# Designing a nanobody against a SnoaL-like domain protein

A lysine stands out in this site on a SnoaL-like domain-containing protein, a long, positively charged side chain on a strand beside valine and leucine. Here a 116-residue nanobody (VHH) is mutated against that surface, with a script choosing the mutations and each trial building on the best design so far. All structures and outcomes are computed predictions, and binding has not been measured.

Target sequence: MDALTRTLKATIEAADHAITAEDFDELMKFYADDATLVVKPGLTVTGKDSIRRAFVAIAEHFNHSIVVRQGEMQVIPGADVALVVMETLLQATDKVGDKIEISRKATYVFRFIADQWLCAVDNSYGTTLLDNIVEP

Starting nanobody: EVQLQASGGGLVQAGGSLRLSCAASRSILSLIDLGWYRQAPGKQRELVASIFFSTLPLYPDSVKGRFAISRDNAENTVYLQMNSLKPEDTAVYYCNTEDAYGREFWGQGTQVTVSS

Folding the sequences together gives this model.
Amino acid sequence: MDALTRTLKATIEAADHAITAEDFDELMKFYADDATLVVKPGLTVTGKDSIRRAFVAIAEHFNHSIVVRQGEMQVIPGADVALVVMETLLQATDKVGDKIEISRKATYVFRFIADQWLCAVDNSYGTTLLDNIVEP
Amino acid sequence: EVQLQASGGGLVQAGGSLRLSCAASRSILSLIDLGWYRQAPGKQRELVASIFFSTLPLYPDSVKGRFAISRDNAENTVYLQMNSLKPEDTAVYYCNTEDAYGREFWGQGTQVTVSS
């Protein structure tokens, strides 16, 4: 495992820990200031304030029960960018008490900014965005 | 499986108000998204309101400040309050829900016509 892959894996694992701990102030250090989060097919939010509010809403929906882990990971480096394709595993209990376990293949775009890799695009839907295209 | 029934459309003069309702066939508590879309003839269907993860209302700029989405969990119903209506709001309006596994459920549309 090369140095870039080790760095990005550690960065993502720290973000997962912050999500699981609901330390959203710590989580925002993962993102670039102008980062975009895909909140659903066809809808994104931009900026740390909007991203933080999205994670607060998710945590409240699942009654503060979210546990996030990562599976397989691949890194495709560019010059000052990197594309990450990663399996994301989410466990939670919903508002009616049912346990859920979701696996998604996420894509992240990282930018190298001021000597650190920051997430610029967080897309937990990966390529499944194409499955939800709304016809004219 | 969630069945959705949208209602409350009609003809209204510009500047008027209308309230749409979307009744669900079962509890909406476990749904991660509750939303309203609209489609004018010859145009793509577009989002007009969403309750993201049951707590965060989100609106596109075209309706922000004029439309308000809400829900009544006891009645398993989602509402869209539309104020200051304009002729360009004329469309068929659809309600939509999404479960935690990404499955979407769509209601039948209700026609809203805003006369100038």
């Amino acid at each position: 495992m090369d140095a870039l892959t080790r760095t990005l894996k550690a960065t993502i694992e720290a973000a997962d820990h912050a999500i699981t701990a609901e330390d959203f102030d710590e989580l925002m250090k993962f993102y670039a200031d102008d980062a975009t989060l895909v909140v659903k097919p066809g809808l994104t939010v931009t900026g740390k304030d909007s991203i933080r509010r999205a994670f607060v809403a998710i945590a409240e929906h699942f009654n503060h029960s979210i546990v996030v882990r990562q599976g397989e990971m691949q890194v495709i480096p560019g010059a000052d960018v990197a594309l990450v394709v990663m399996e994301t595993l989410l466990q939670a209990t919903d508002k009616v008490g049912d346990k859920i376990e979701i696996s998604r293949k996420a894509t992240y775009v990282f930018r190298f900014i001021a000597d650190q890799w920051l997430c610029a695009v967080d897309n937990s839907y990966g390529t499944t965005l194409l499955d939800n295209i709304v016809e004219p | 499986e969630v069945q959705l029934q949208a209602s409350g459309g009609g003809l209204v003069q510009a500047g008027g108000s209308l309230r749409l309702s979307c009744a669900a066939s079962r509890s909406i508590l476990s749904l991660i998204d509750l939303g309203w879309y609209r489609q004018a003839p010859g145009k793509q269907r577009e989002l007009v309101a969403s309750i993201f993860f049951s707590t965060l209302p989100l609106y596109p700029d075209s309706v922000k400040g004029r439309f308000a989405i809400s829900r009544d969990n006891a009645e398993n119903t989602v509402y869209l309050q539309m104020n200051s209506l304009k002729p360009e709001d004329t469309a068929v309006y659809y309600c939509n829900t999404e479960d935690a596994y990404g499955r979407e459920f769509w209601g039948q549309g209700t026609q809203v016509t805003v006369s100038s």

Numbering is sequential along each chain and follows no antibody scheme. At the start, the nanobody's CDR1 and framework meet target K40, its CDR2 lies against the helical surface from target R53 to F62, and its CDR3 reaches target strand residues I100 and I102.

## Trial 1: F53R

F53R, in CDR2, is predicted to be strongly deleterious. The phenylalanine rests against target I58, H61 and F62, whereas the arginine variant cannot be placed reliably on the target. This largely nonpolar patch probably offers too little to compensate for burying a charge. The starting design stays.

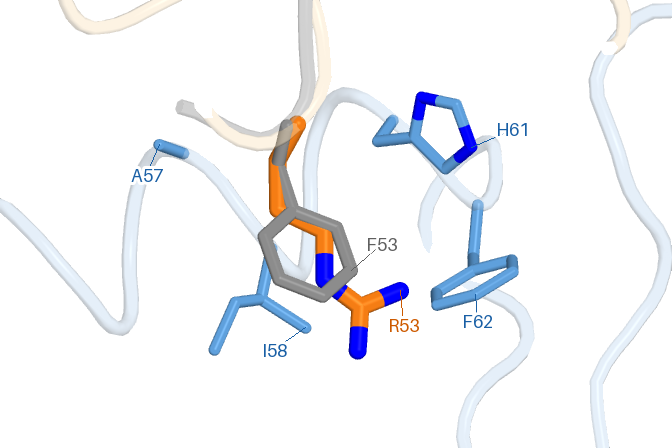
F53R beside target I58, H61 and F62, with the variant laid onto the earlier pose, the old side chain gray, the new one orange and target residues blue. These views use one predicted model apiece and draw its polar contacts as dashes; the description keeps to bonds found in a majority of the models.

## Trial 2: S30G, I32L and Y101L

Together, S30G and I32L in CDR1 and Y101L in CDR3 are predicted to be highly deleterious. Beforehand, binder S30 grazes target H61 and D94, binder I32 leans on target H61, and binder Y101 covers target I100 and I102. The variant has no dependable binding pose. Losing the aromatic ring may matter, but the mutations cannot be separated, and all are dropped.

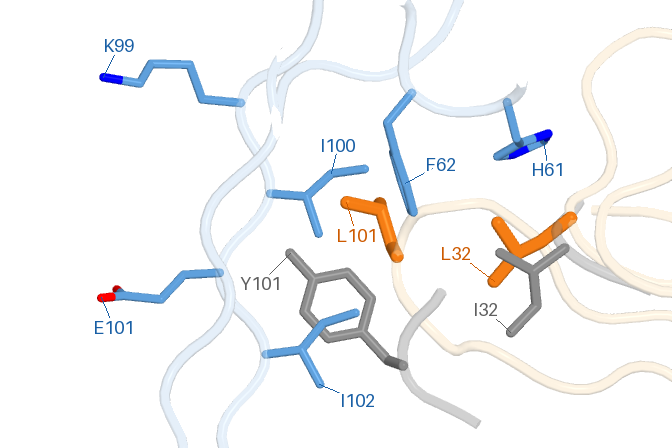
I32L and Y101L with target H61, F62, I100 and I102.

## Trial 3: F52V

The prediction for F52V, in CDR2, is beneficial. The phenylalanine contacts target V39, A54 and I58, while the valine sits against target K40 and L43. Binder F53 takes over V39, binder L56 shifts from target R53 to A54, and binder E98 gains a salt bridge with K40, although binder L47 loses L43. The smaller side chain seems to let its neighbors settle into a better fit. V52 is carried forward.

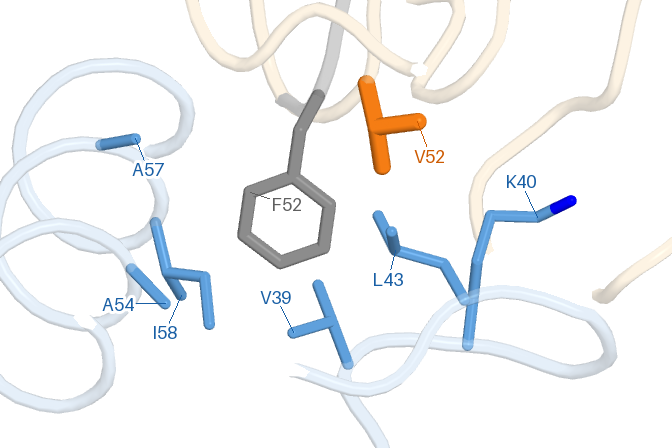
F52V among target V39, K40, L43, A54 and I58.

## Trial 4: Y101W

Y101W, in CDR3, is predicted to be severely deleterious. The tyrosine spans target I100 and I102 and hydrogen-bonds to the backbone of target E101. Tryptophan retains only I100, and binder V52 also loses target K40. The larger ring system may fit this strand poorly enough to disturb the wider interface, and tyrosine stays.

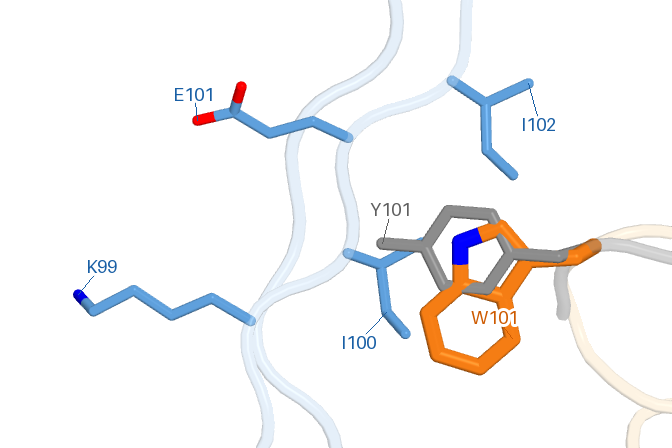
Y101W beside target I100, E101 and I102.

## Trial 5: S30Q, D33P and Y101S

Combining S30Q and D33P in CDR1 with Y101S in CDR3 is predicted to be strongly deleterious. In the best design so far, binder S30 touches target D94, binder D33 forms a salt bridge with target K40, and binder Y101 lies across the target's isoleucines. No credible pose emerges for the variant. Proline removes a charge and constrains the backbone, while serine gives up the ring, so there are several possible causes. None of the mutations is kept.

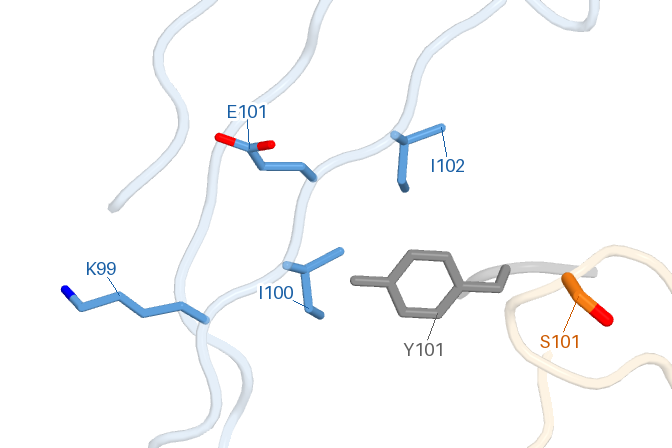
Y101S with target I100, E101 and I102.

## Trial 6: E104Q

E104Q, in CDR3, is predicted to be beneficial. The glutamate only brushes target N132, whereas the glutamine rests on target V134. A neutral amide is plausibly easier to hold against a valine than a carboxylate of similar size, especially near the target's acidic C-terminal tail. Q104 joins the design.

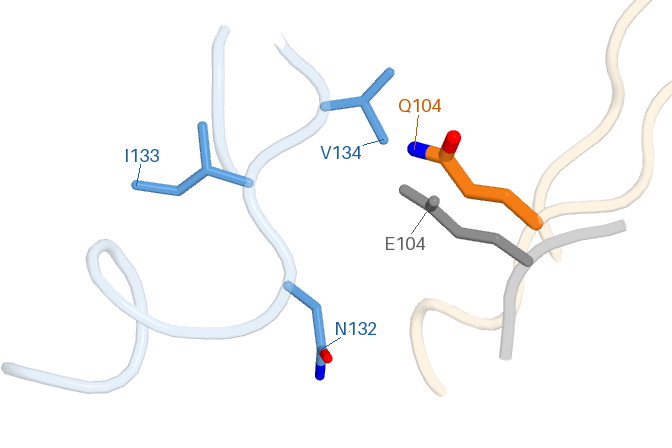
E104Q near target N132, I133 and V134.

## Trial 7: L29Q, D33I and Y101F

The set of L29Q and D33I in CDR1 and Y101F in CDR3 is predicted to be highly deleterious. Binder position 29 trades target V96 for glancing contact with H61 and K95. Binder I33 still touches target K40 but cannot form the salt bridge, and binder F101 keeps only target I102.

Binder V52 also slips from target K40 and L43 to V39, displacing binder F53 there, while framework Y37 and L47 regain K40 and L43. This resembles the starting arrangement, though no single mutation can be blamed. The set is discarded.

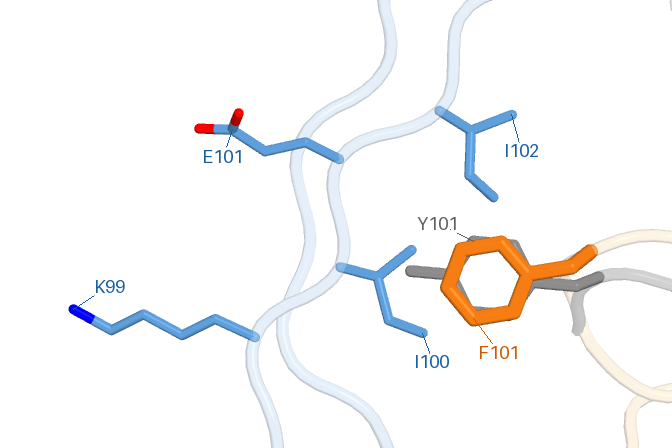
Y101F alongside target I100, E101 and I102.

## Trial 8: L31Y, L56D and Y101D

L31Y in CDR1, L56D in CDR2 and Y101D in CDR3 are jointly predicted to be severely deleterious. Binder L31 has only marginal contact with target H61, but binder L56 covers target A54 and A57, and binder Y101 covers target I100 and I102. The variant's placement is too uncertain to read contacts from. Putting carboxylates against both nonpolar patches is a likely cause, and the best design so far stands.

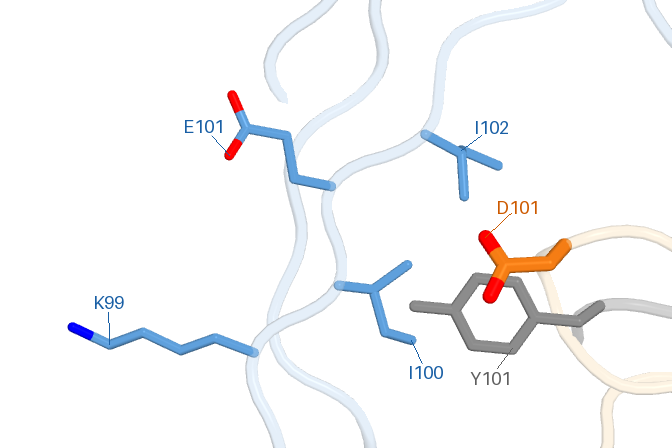
Y101D next to target I100, E101 and I102.

## Trial 9: L31H, E98D and Q104Y

With L31H in CDR1 and E98D and Q104Y in CDR3, the predicted effect is deleterious. Binder H31 skims target H61 as leucine does, and binder D98 preserves the salt bridge to target K40. Binder Y104 keeps target V134 and adds a hydrogen bond to the backbone of N132.

Elsewhere, binder L29 gains target K95 and the backbone of binder S30 hydrogen-bonds to target H61, but binder L56 loses target A57 and binder Y101 loses its hydrogen bond. These mixed changes do not clearly explain the result. The mutations are not retained.

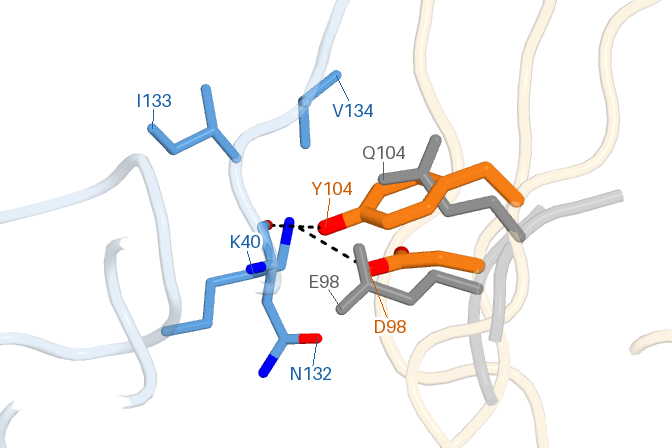
Q104Y and E98D with target K40, N132 and V134.

## Trial 10: L29E, L58D and G102L

L29E in CDR1, L58D in CDR2 and G102L in CDR3 are predicted to be beneficial as a group. Binder position 29 moves from target V96 to K95, a suitable neighbor for glutamate, although no salt bridge appears. Binder position 58 gives up target L43. Where binder G102 has no lasting contact, leucine reaches target P41, Y125 and N132. That added nonpolar packing is an attractive explanation, but it is not tested alone. All three are carried forward.

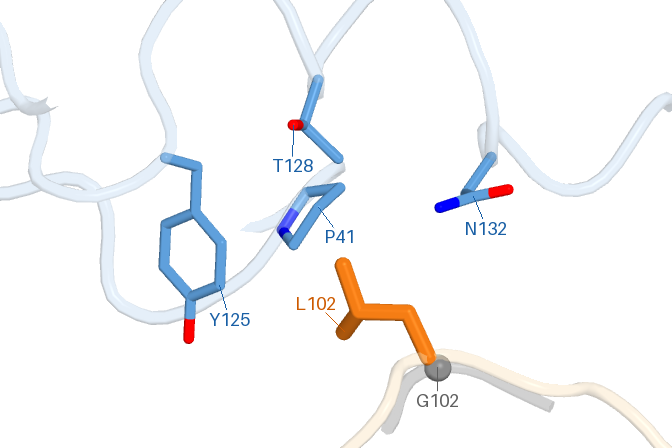
G102L beside target P41, Y125 and N132.

## Trial 11: L31F and D33S

Pairing L31F with D33S, both in CDR1, is predicted to be beneficial. Binder F31 remains at the fringe of target H61, and binder S33 stays against target K40 without the aspartate's salt bridge. Binder D58 picks up target L43, while binder I32 loosens from H61. The contacts give no clear reason for the gain, but with binder E98 available, K40 apparently does not need a second acidic partner. Both mutations are kept.

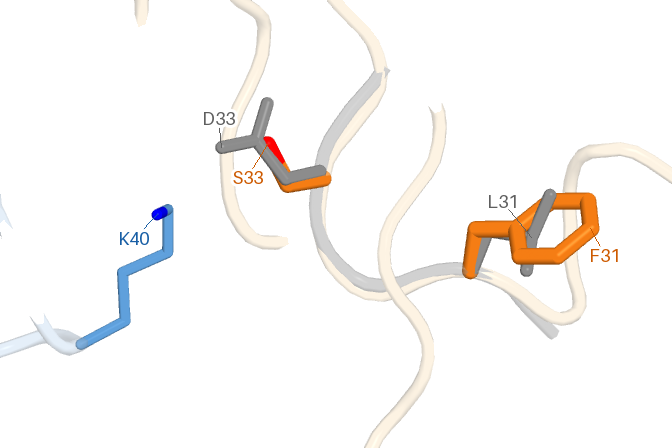
D33S and L31F, with target K40.

## Trial 12: E29L and S54G

E29L in CDR1 with S54G in CDR2 is predicted to be strongly deleterious. By now binder E29 makes only light contact with target H61, K95 and V96, and binder S54 hydrogen-bonds to H61. The variant yields no trustworthy pose. These modest contacts hardly account for so large an effect, particularly as earlier designs accommodate leucine at position 29. The pair is dropped.

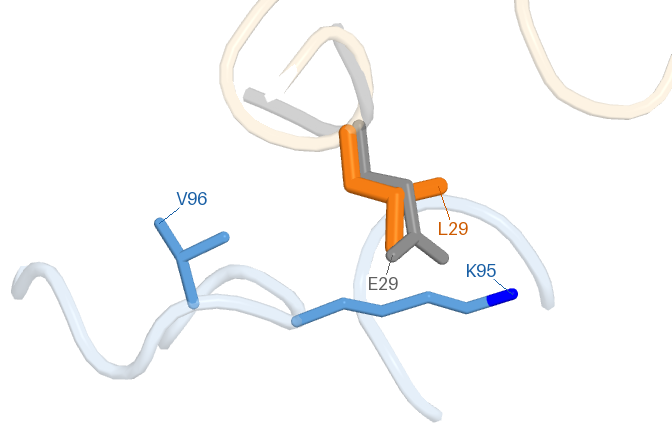
E29L near target K95 and V96, with the variant laid onto the earlier pose.

## Trial 13: Y101F

On its own, Y101F in CDR3 is predicted to be neutral. Phenylalanine still covers target I100 and I102 but lacks the hydrogen bond to the backbone of target E101. The fit of the six-membered ring therefore seems to matter more than the hydroxyl, which suggests that tryptophan's problem in trial 4 is its shape. Tyrosine remains in the best design so far.

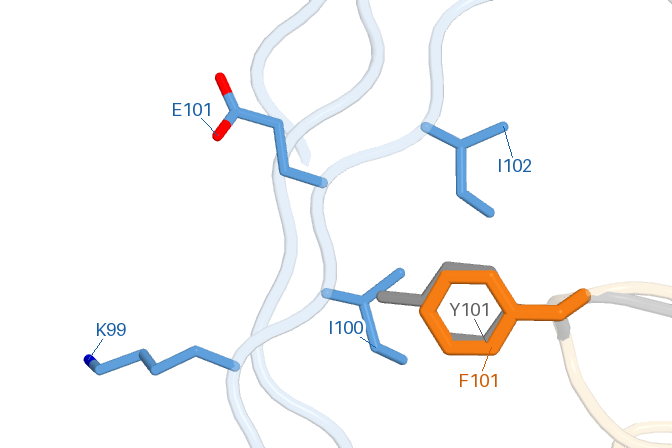
Y101F against target I100, E101 and I102.

## Trial 14: S54G

The predicted effect of S54G alone, in CDR2, is neutral. Glycine gives up the hydrogen bond to target H61, while binder I32 regains contact with that histidine, perhaps compensating. The setback in trial 12 thus points to E29L, either by itself or in combination with glycine. The design keeps S54 after this trial.

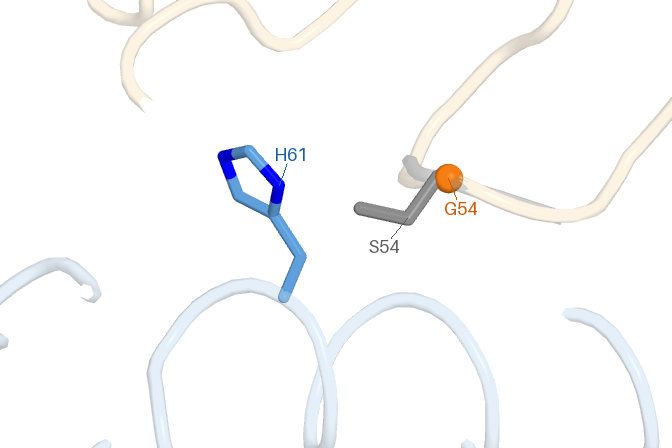
S54G beside target H61.

## Trial 15: I32S and S54N

I32S in CDR1 and S54N in CDR2 are together predicted to be deleterious. Binder I32 lightly touches target K40, H61 and F62, whereas serine grazes only H61. Binder N54 replaces the hydrogen bond to H61 with loose contacts to target A57, E60 and H61. Binder F53 and L56 both lose A57, and L56 also loses target A54. Since the hydrogen bond appears dispensable, weaker packing along the helix is the likelier cause. Neither mutation is adopted.

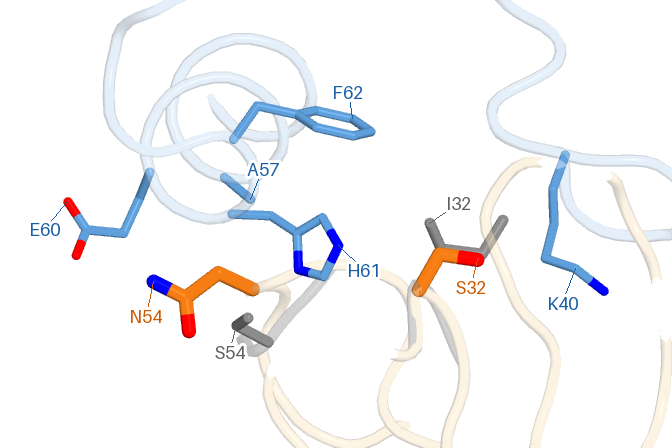
S54N and I32S with target K40, A57, E60, H61 and F62.

## Trial 16: F53D

F53D, in CDR2, is predicted to be highly deleterious. The phenylalanine now contacts target V39, A57, I58, H61 and F62, and with aspartate the nanobody finds no convincing position. Charges of both signs have now fared badly here, which suggests that the patch needs a large nonpolar side chain. F53 stays.

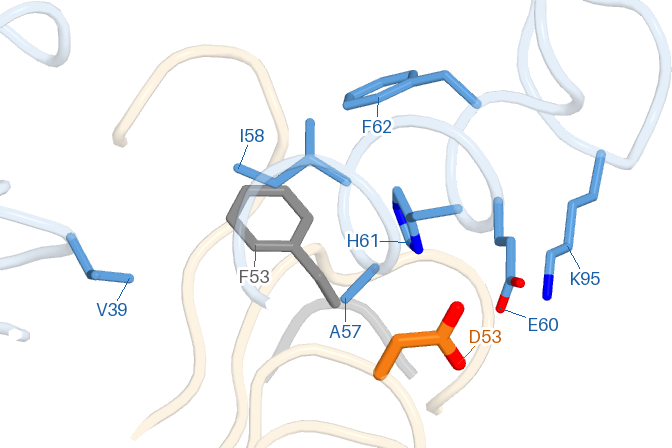
F53D among target V39, A57, I58, H61 and F62.

## Trial 17: S54G, T55S and P57I

The CDR2 combination of S54G, T55S and P57I is predicted to be beneficial. Binder position 54 again loses its hydrogen bond to target H61, position 55 still just brushes target A57, and position 57 has no persistent contact before or after. Binder I32, however, settles against target K40 and H61. Because S54G alone is neutral, the gain probably involves the other mutations, perhaps through a loop freed of its proline. All three are kept.

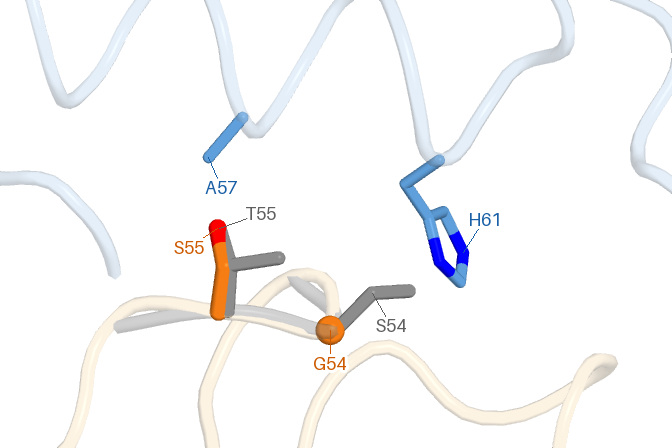
T55S and S54G near target A57 and H61.

## The final design

The design from trial 17 is the best overall, with a confidently modelled interface and a large predicted improvement over the start. It carries L29E, L31F, D33S, F52V, S54G, T55S, P57I, L58D, G102L and E104Q.

Final nanobody: EVQLQASGGGLVQAGGSLRLSCAASRSIESFISLGWYRQAPGKQRELVASIVFGSLIDYPDSVKGRFAISRDNAENTVYLQMNSLKPEDTAVYYCNTEDAYLRQFWGQGTQVTVSS

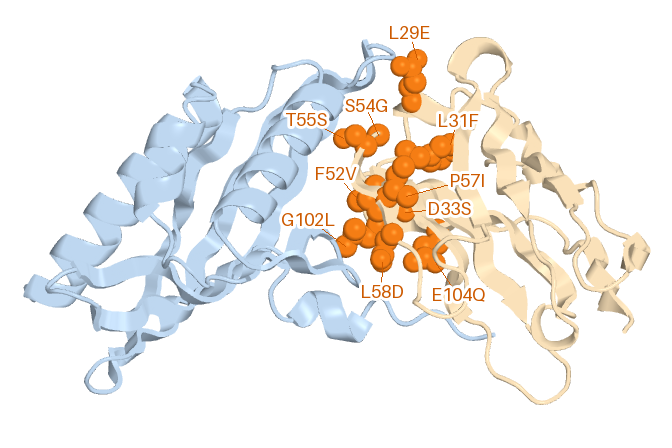
The whole final complex, with the target pale blue, the binder pale orange and side chains that differ from the start as orange spheres.

## What this target wants from a binder

The predictions favor two aromatic anchors. Binder F53 fills the patch formed by target V39, A57, I58, H61 and F62, and tyrosine or phenylalanine at binder position 101 lies across target I100 and I102.

Around target K40, they favor a compact valine at binder position 52 and a salt bridge from binder E98, with binder I32 and S33 alongside. Leucines at binder positions 56 and 102 cover target A54 and A57 and target P41 and Y125, respectively, though neither is tested alone. Glutamine is preferred to glutamate at binder position 104, even though framework W106 holds target V134 in the final model. Binder E29 appears worth keeping, for reasons the contacts leave unclear.

The clearest things to avoid are a charge at binder position 53 and tryptophan at 101. Leucine, serine and aspartate at 101 are also suspect, although they appear only in combinations. Overall, the predictions favor well-fitted nonpolar contacts over the hydrogen bonds to target H61 and E101, each of which can be lost at little predicted cost.